# Interface edits in a minibinder against a Calditrichota response regulator

Target, a response regulator from Calditrichota: MAKILIVEDEGAQRMLYEAEIADMGHQVILAKDGVEAVDLVRKQKPELVILDLMMPRMHGLEALKKVLGMNPNMPVIIHTAYSHYKDDFMSWAAEEYIVKSSDLGELKNAIKRVLAGRAKSAGGRGRR

Starting binder: DEEEYLEAFEEFQRYVADALDNGENPVEAAIEFADEWIEENGGAAEEVLDNLVEIARIKWDAKQ

A model of the two together, with the target as the first chain:
């Protein structure tokens, strides 16, 4: 179980992703834009942020910059309709880059991979 | 102007990805691209490019 922040401006998509991710057993926090996202990261310290770059006028980039400025090691999954080559800069900068589709399986698999990687790092650091 | 933002974003990504592939400093490449773009095209995309440069700096520093 992890606390996951979803940043998505489209209300129906936001609710769909919340329902699907909560069904995986996670606590979901919702933001409709970058201003809300920054506030929630500060106040609730989510373990993972899922963020759409294509919020109006590329404001997703500003939100990403601010989230990473607060915690450079914050795991971020970019989940966006904007497609590009997998070797682009954003694929290097984010933990995962997932193009939106009608099948949420790819997003769910990325969540599992990212959280599994965090568990390994936490265990390695403090070996329990 | 929105098309210019997207064009700057796409070109930035390719330029810096090429630098990463060549083992070059992505922050230096990001700054070089942003400065050259603004010189050639003006400041319309400056906010997008500034955000991208800062993202590159944050991630590069964290990966060191």
């Amino acid at each position: 179980m992890a606390k996951i922040l979803i940043v998505e401006d489209e209300g129906a998509q936001r609710m769909l992703y919340e329902a699907e991710i909560a069904d995986m057993g996670h606590q979901v926090i919702l933001a409709k834009d970058g201003v809300e996202a920054v506030d929630l990261v500060r106040k609730q310290k989510p373990e993972l942020v899922i963020l759409d770059l294509m919020m109006p006028r590329m404001h997703g980039l500003e939100a990403l910059k601010k989230v990473l400025g607060m915690n450079p090691n914050m795991p971020v999954i970019i989940h966006t309709a904007y497609s590009h080559y997998k070797d682009d800069f954003m694929s290097w900068a984010a933990e995962e880059y997932i193009v939106k589709s009608s099948d949420l399986g790819e997003l769910k698999n990325a969540i599992k991979r990212v959280l599994a990687g965090r568990a390994k790092s936490a265990g390695g650091r403090g070996r329990r | 102007d929105e098309e210019e933002y997207l064009e700057a974003f796409e070109e930035f990504q390719r330029y810096v990805a090429d630098a990463l592939d060549n083992g070059e400093n992505p922050v230096e490449a990001a700054i070089e691209f942003a400065d050259e773009w603004i010189e050639e095209n003006g400041g319309a995309a400056e906010e997008v490019l500034d955000n991208l440069v800062e993202i590159a700096r944050i991630k590069w520093d964290a990966k060191q």

All structures and changes in binding described here were computed predictions, not measurements.

## Helix 3 and target residues 61–72

The first design made the binder edits I55->M and I58->T. I55 had packed against target L64, K65 and F89, and I58 against target L68 and P72. The pair was predicted to be strongly deleterious, so the starting binder remained the current lead. M55 exchanged target F89 for L61 and M90, while T58 kept the same partners. Altered packing, or a polar hydroxyl on a nonpolar patch, may have been responsible.

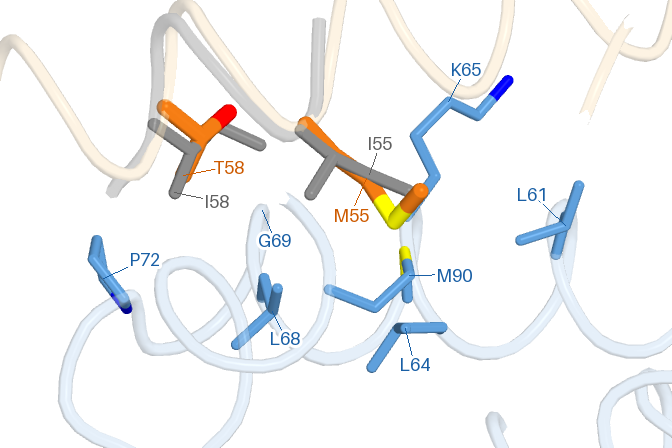
I55->M and I58->T near target L64, K65, L68 and P72, with old side chains gray, new ones orange and target residues blue. These views use one predicted model apiece and draw its polar contacts as dashes; a bond that most other predictions lack is treated as absent in the text.

I55->V was next paired with A56->L, at an alanine that touched target F89. The model found binding about equally likely. Both new residues contacted target W92 instead of F89, perhaps offsetting the contacts that helix 1 lost with target L61 and M90.

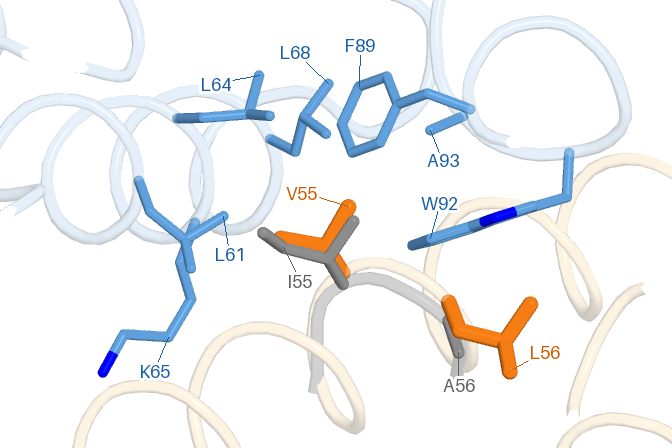
I55->V and A56->L beside target L64, K65, F89 and W92.

## Helix 1 and the surroundings of target F89

E2->F replaced a residue with no stable target contact, and A17->G removed a methyl group lying against target D88. This design was predicted to be beneficial and became the current lead. F2 packed against target M54, G17 only grazed target D88 and F89, and binder Q13 traded its contact with target F89 for a hydrogen bond to D88. Either added nonpolar contact or extra room beside the target loop could have helped.

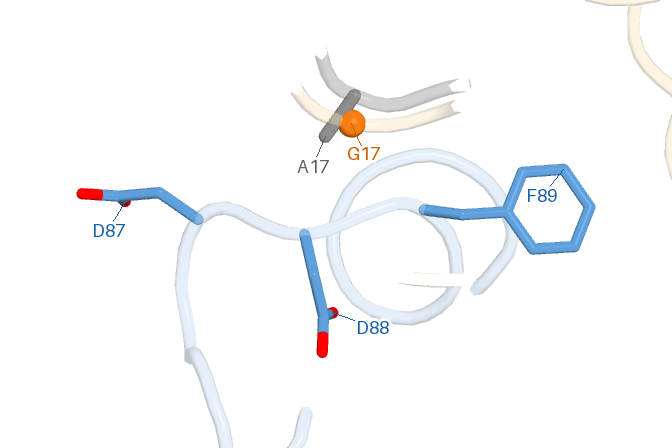
A17->G beside target D87, D88 and F89.

On this background, L20->I changed a leucine touching target F89 and W92, and A56->V enlarged another neighbor of F89. By the model, binding became less likely. V56 still met target F89, but I20 retained only W92, and binder Q13 lost its bond to target D88. Side chains branched near the backbone may have fitted poorly around the F89 ring.

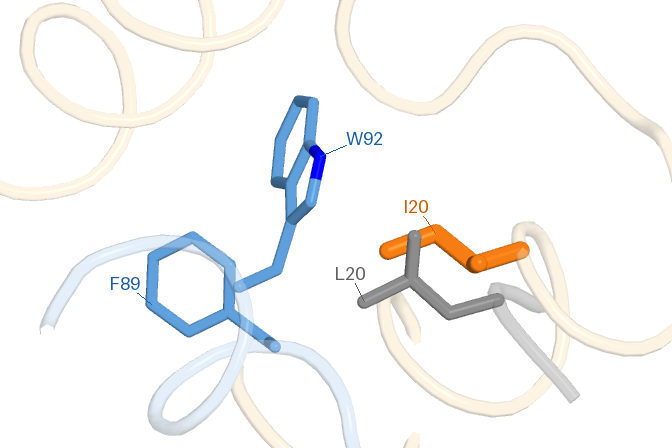
L20->I beside target F89 and W92.

Another design combined R14->M, where arginine had brushed target Y85, with A56->H, next to target F89. It was predicted to be deleterious. M14 hardly reached target D88, and H56 lay against target W92. Binder F9, F12 and Q13 each lost an interaction with the target's 88–90 segment, suggesting a disturbed fit there.

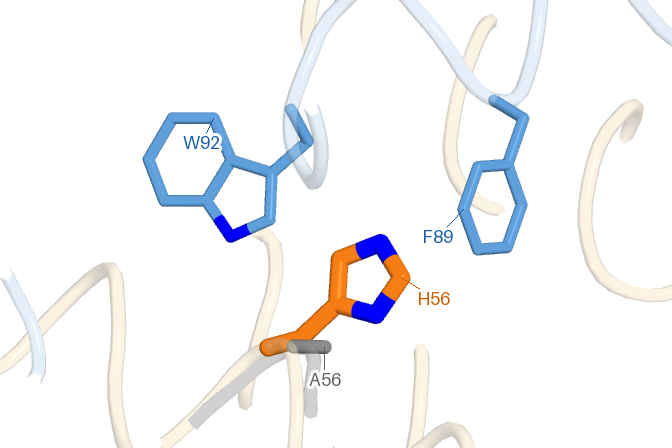
A56->H beside target F89 and W92.

## Nonpolar contacts and the helix 3 edge

V16->L, at a contact with target F89, was tested with I58->T, over target L68 and P72. The result was less likely to bind than the current lead, by the model. Both positions kept their partners and binder E10 gained target Y85, so the contacts did not explain the decline.

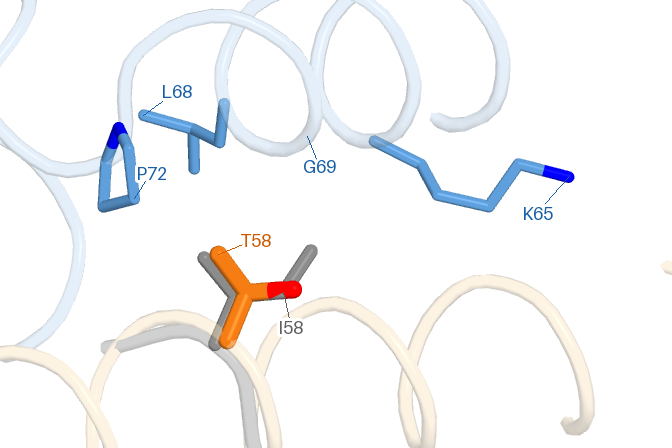
I58->T beside target K65, L68, G69 and P72.

F12->I removed a ring resting on target F89, while E47->I removed a negative charge near target E62. Together they were predicted to be deleterious. Neither isoleucine held a target contact, binder I55 lost target F89, and binder Q13 lost its bond to target D88. The loss of aromatic packing probably outweighed any relief of charge repulsion.

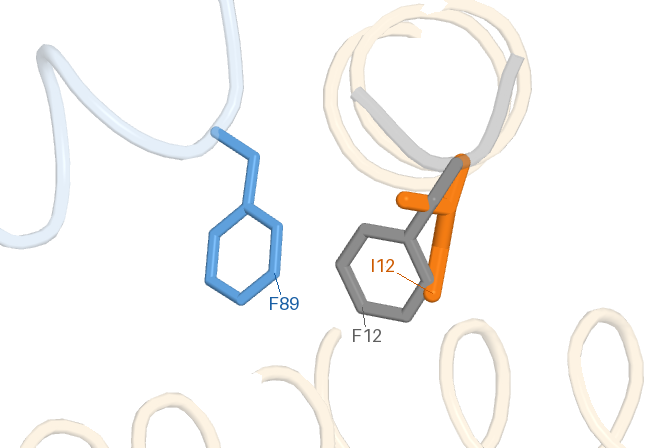
F12->I beside target F89.

L20->I returned alongside K63->R, at a lysine that touched target W92 and R128. The predicted effect was neutral, and neither edit was kept. I20 again lost target F89, while R63 packed against target W92 and hydrogen-bonded to its backbone, possibly in compensation.

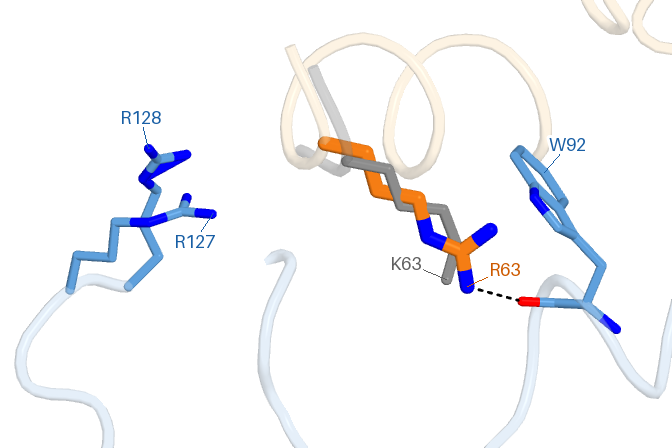
K63->R beside target W92, R127 and R128.

I58->K and K59->M altered adjacent residues. I58 had covered target L68 and P72, while K59 had lain along target L68, W92 and A93 and bonded to the P72 backbone. The model made this design far less likely to bind. It could not be placed reliably on the target, leaving its contacts unknown. Adding charge at a nonpolar patch while removing a hydrogen-bond donor was a plausible cause.

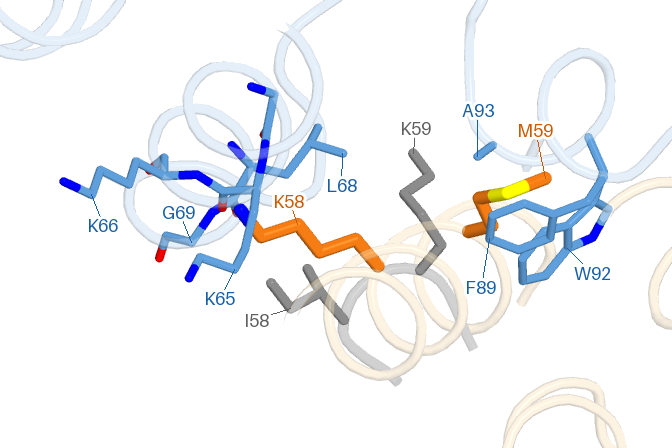
I58->K and K59->M, overlaid on the current lead's pose, near target K65, L68, W92 and A93.

## Target R57 and residues 82–92

Y5->D replaced a tyrosine touching target M58. The accompanying Q13->N shortened a glutamine that contacted target D88 and M90, hydrogen-bonding to D88 and the M90 backbone. Binding was more likely by the model, and both edits entered the current lead. D5 formed a salt bridge with target R57. N13 lost the D88 bond but kept the one to M90, and added packing and a backbone-to-backbone hydrogen bond with target F89. The shorter amide may have let the chains sit closer, although neither edit was tested alone.

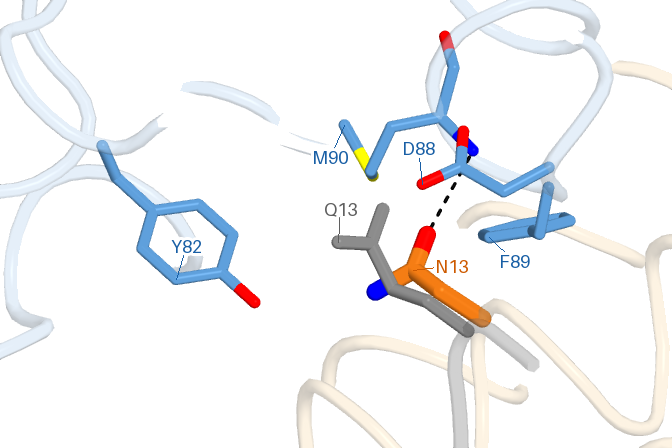
Q13->N beside target Y82, D88, F89 and M90.

A30->G, at a site without lasting target contact, was joined by W60->Y, whose tryptophan had met target W92. This combination was predicted to be neutral and was not retained. G30 made no contact, Y60 only skimmed W92, and binder N13 stopped packing against target M90. The bridge from binder D5 to target R57 also disappeared, suggesting that these interactions were dispensable.

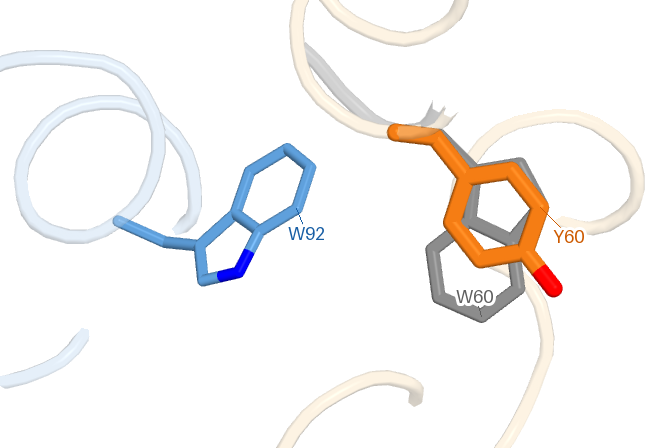
W60->Y beside target W92.

F9->E replaced a ring nestled among target L53, M58, L61, Y82 and M90, and G17->L added bulk where glycine had grazed target residues 87–89. The predicted effect was strongly deleterious. E9 contacted target Y85 and took over the salt bridge to target R57 from binder D5. L17 met target D88, and binder N13 lost its backbone bond to target F89. Vacating the hydrophobic pocket and crowding the loop could both have contributed.

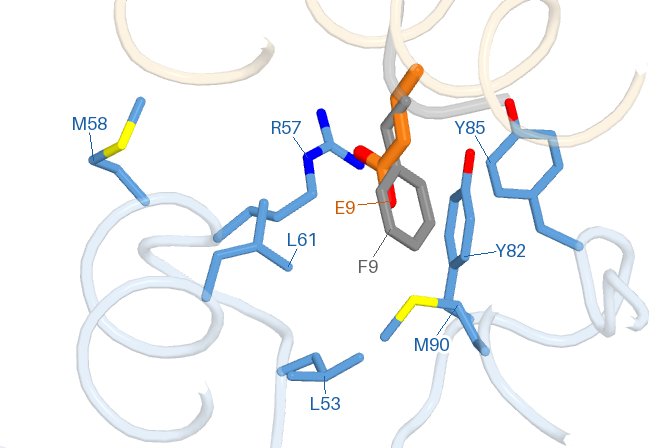
F9->E among target L53, R57, M58, L61, Y82, Y85 and M90.

## Hydrogen bonds to target K65, Y82 and P72

F2->Y modified a ring that by then touched target M54, R57 and M58. With it came N51->T, at a residue that contacted target E62 and hydrogen-bonded to target K65. Modelled binding was essentially unchanged, and the current lead stood. Y2 lost target M54, while T51 packed against target L61 and K65 and bonded to E62. One hydrogen bond may have substituted for the other.

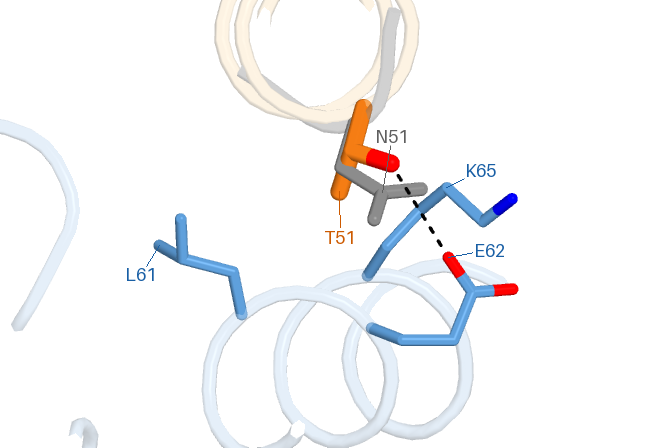
N51->T beside target L61, E62 and K65.

E10->M removed a hydrogen-bond partner of target Y82, and A56->I enlarged the alanine against target F89. The model judged the pair deleterious. M10 kept only packing with Y82, and I56 reached target F89 and W92 while binder L20 lost F89. The missing bond or crowding by the branched side chain may have accounted for this.

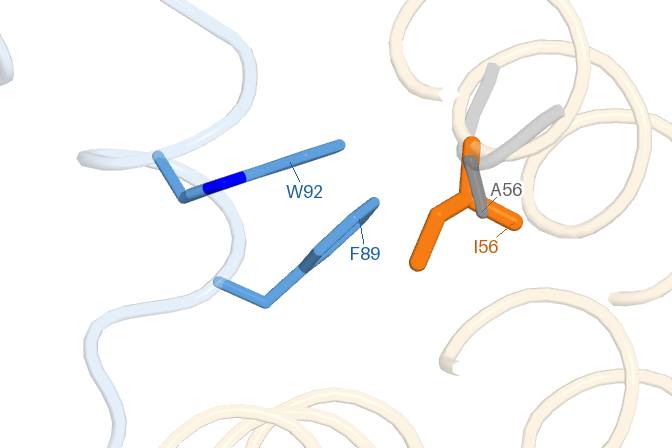
A56->I beside target F89 and W92.

F2->E restored the original glutamate at the contact with target M54, R57 and M58, while K59->Q replaced the lysine bonded to the target P72 backbone. The design was predicted to be neutral and was set aside. E2 scarcely reached target R57, while Q59 preserved the lysine's packing and bonded to the target A93 backbone instead. A ring at binder position 2 therefore seemed nonessential, unless Q59 masked its loss.

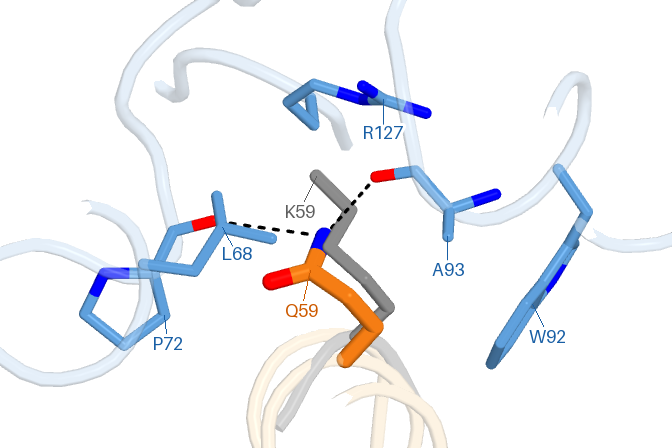
K59->Q beside target L68, P72, W92 and A93.

## The helix 1 face against target Y82, F89 and W92

F12->L and V16->I changed two residues that lay against target F89. By the model, this design was less likely to bind. I16 kept the contact but L12 did not, and binder N13 lost its backbone bond to F89. As with isoleucine, an aliphatic residue at position 12 appeared unable to replace the ring.

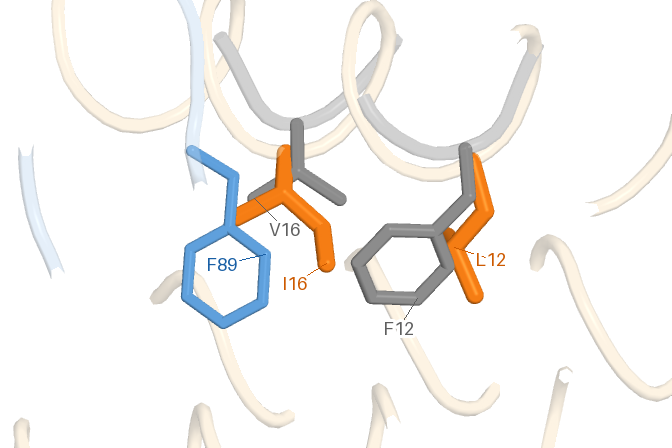
F12->L and V16->I beside target F89.

E10->R reversed the charge of the residue bonded to target Y82, and L20->A shortened the leucine spanning target F89 and W92. These edits were predicted to be deleterious. R10 made only marginal contact with Y82 and A20 had no stable partner, so either loss could have mattered.

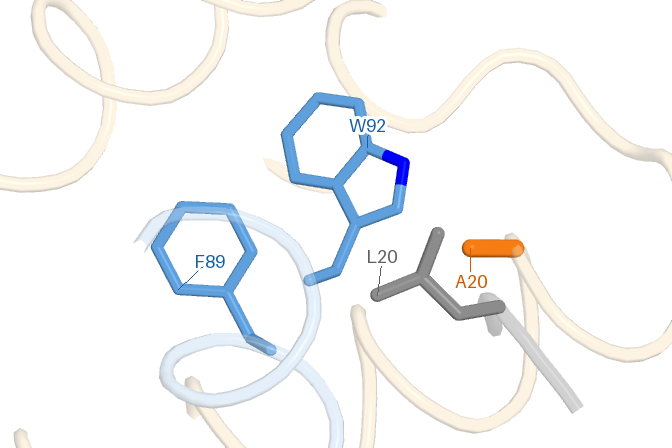
L20->A beside target F89 and W92.

F2->W enlarged the ring over target M54, R57 and M58, while N13->L replaced the asparagine bonded to the target F89 and M90 backbones. Predicted binding became less likely. W2 lost target M54, and L13 touched target D87, F89 and M90 without either hydrogen bond. Nonpolar packing may have been a poor substitute for those bonds, although W2 could also have contributed.

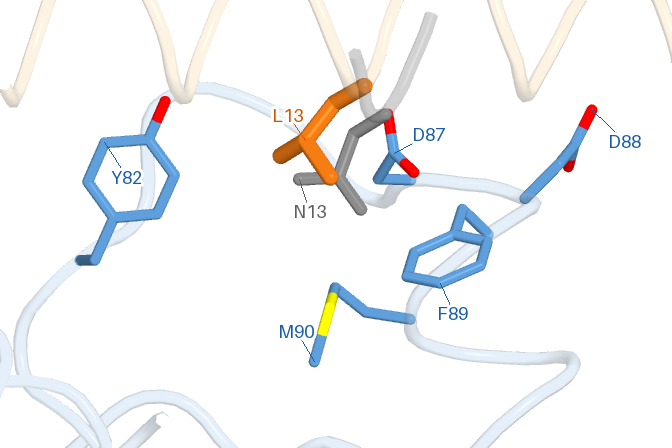
N13->L beside target D87, D88, F89 and M90.

## The whole interface

The best design carried E2->F, Y5->D, Q13->N and A17->G. By the model, it was far more likely to bind than the starting binder, and its interface was predicted with confidence.

Final binder: DFEEDLEAFEEFNRYVGDALDNGENPVEAAIEFADEWIEENGGAAEEVLDNLVEIARIKWDAKQ

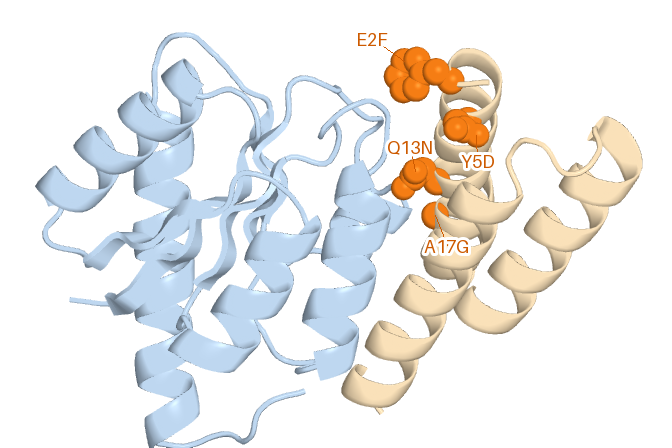
The final complex, with the target pale blue, the binder pale orange and side chains that differ from the start as orange spheres.

Because edits came in pairs, preferences at single positions remained inferences. The predictions favored a nonpolar binder face, with aromatic F9 in the pocket around target M58, L61 and M90, and aromatic F12 joined by aliphatic V16 and L20 around target F89. On helix 3, they favored I55 and I58 against target L64, L68 and P72. Alanine suited binder position 56, where leucine was tolerated alongside V55, but designs with valine, isoleucine or histidine fared worse.

Around this core, the predictions favored a short amide at binder position 13, glycine at 17, glutamate at 10 to bond with target Y82, and a long hydrogen-bond donor at 59. Binder positions 2, 51, 60 and 63 appeared more permissive, and the salt bridge from D5 seemed optional. The predictions argued against charge at 9, polar residues at 58, loss of the ring at 12, and edits that broke the hydrogen bonds to the backbone of target F89 and M90.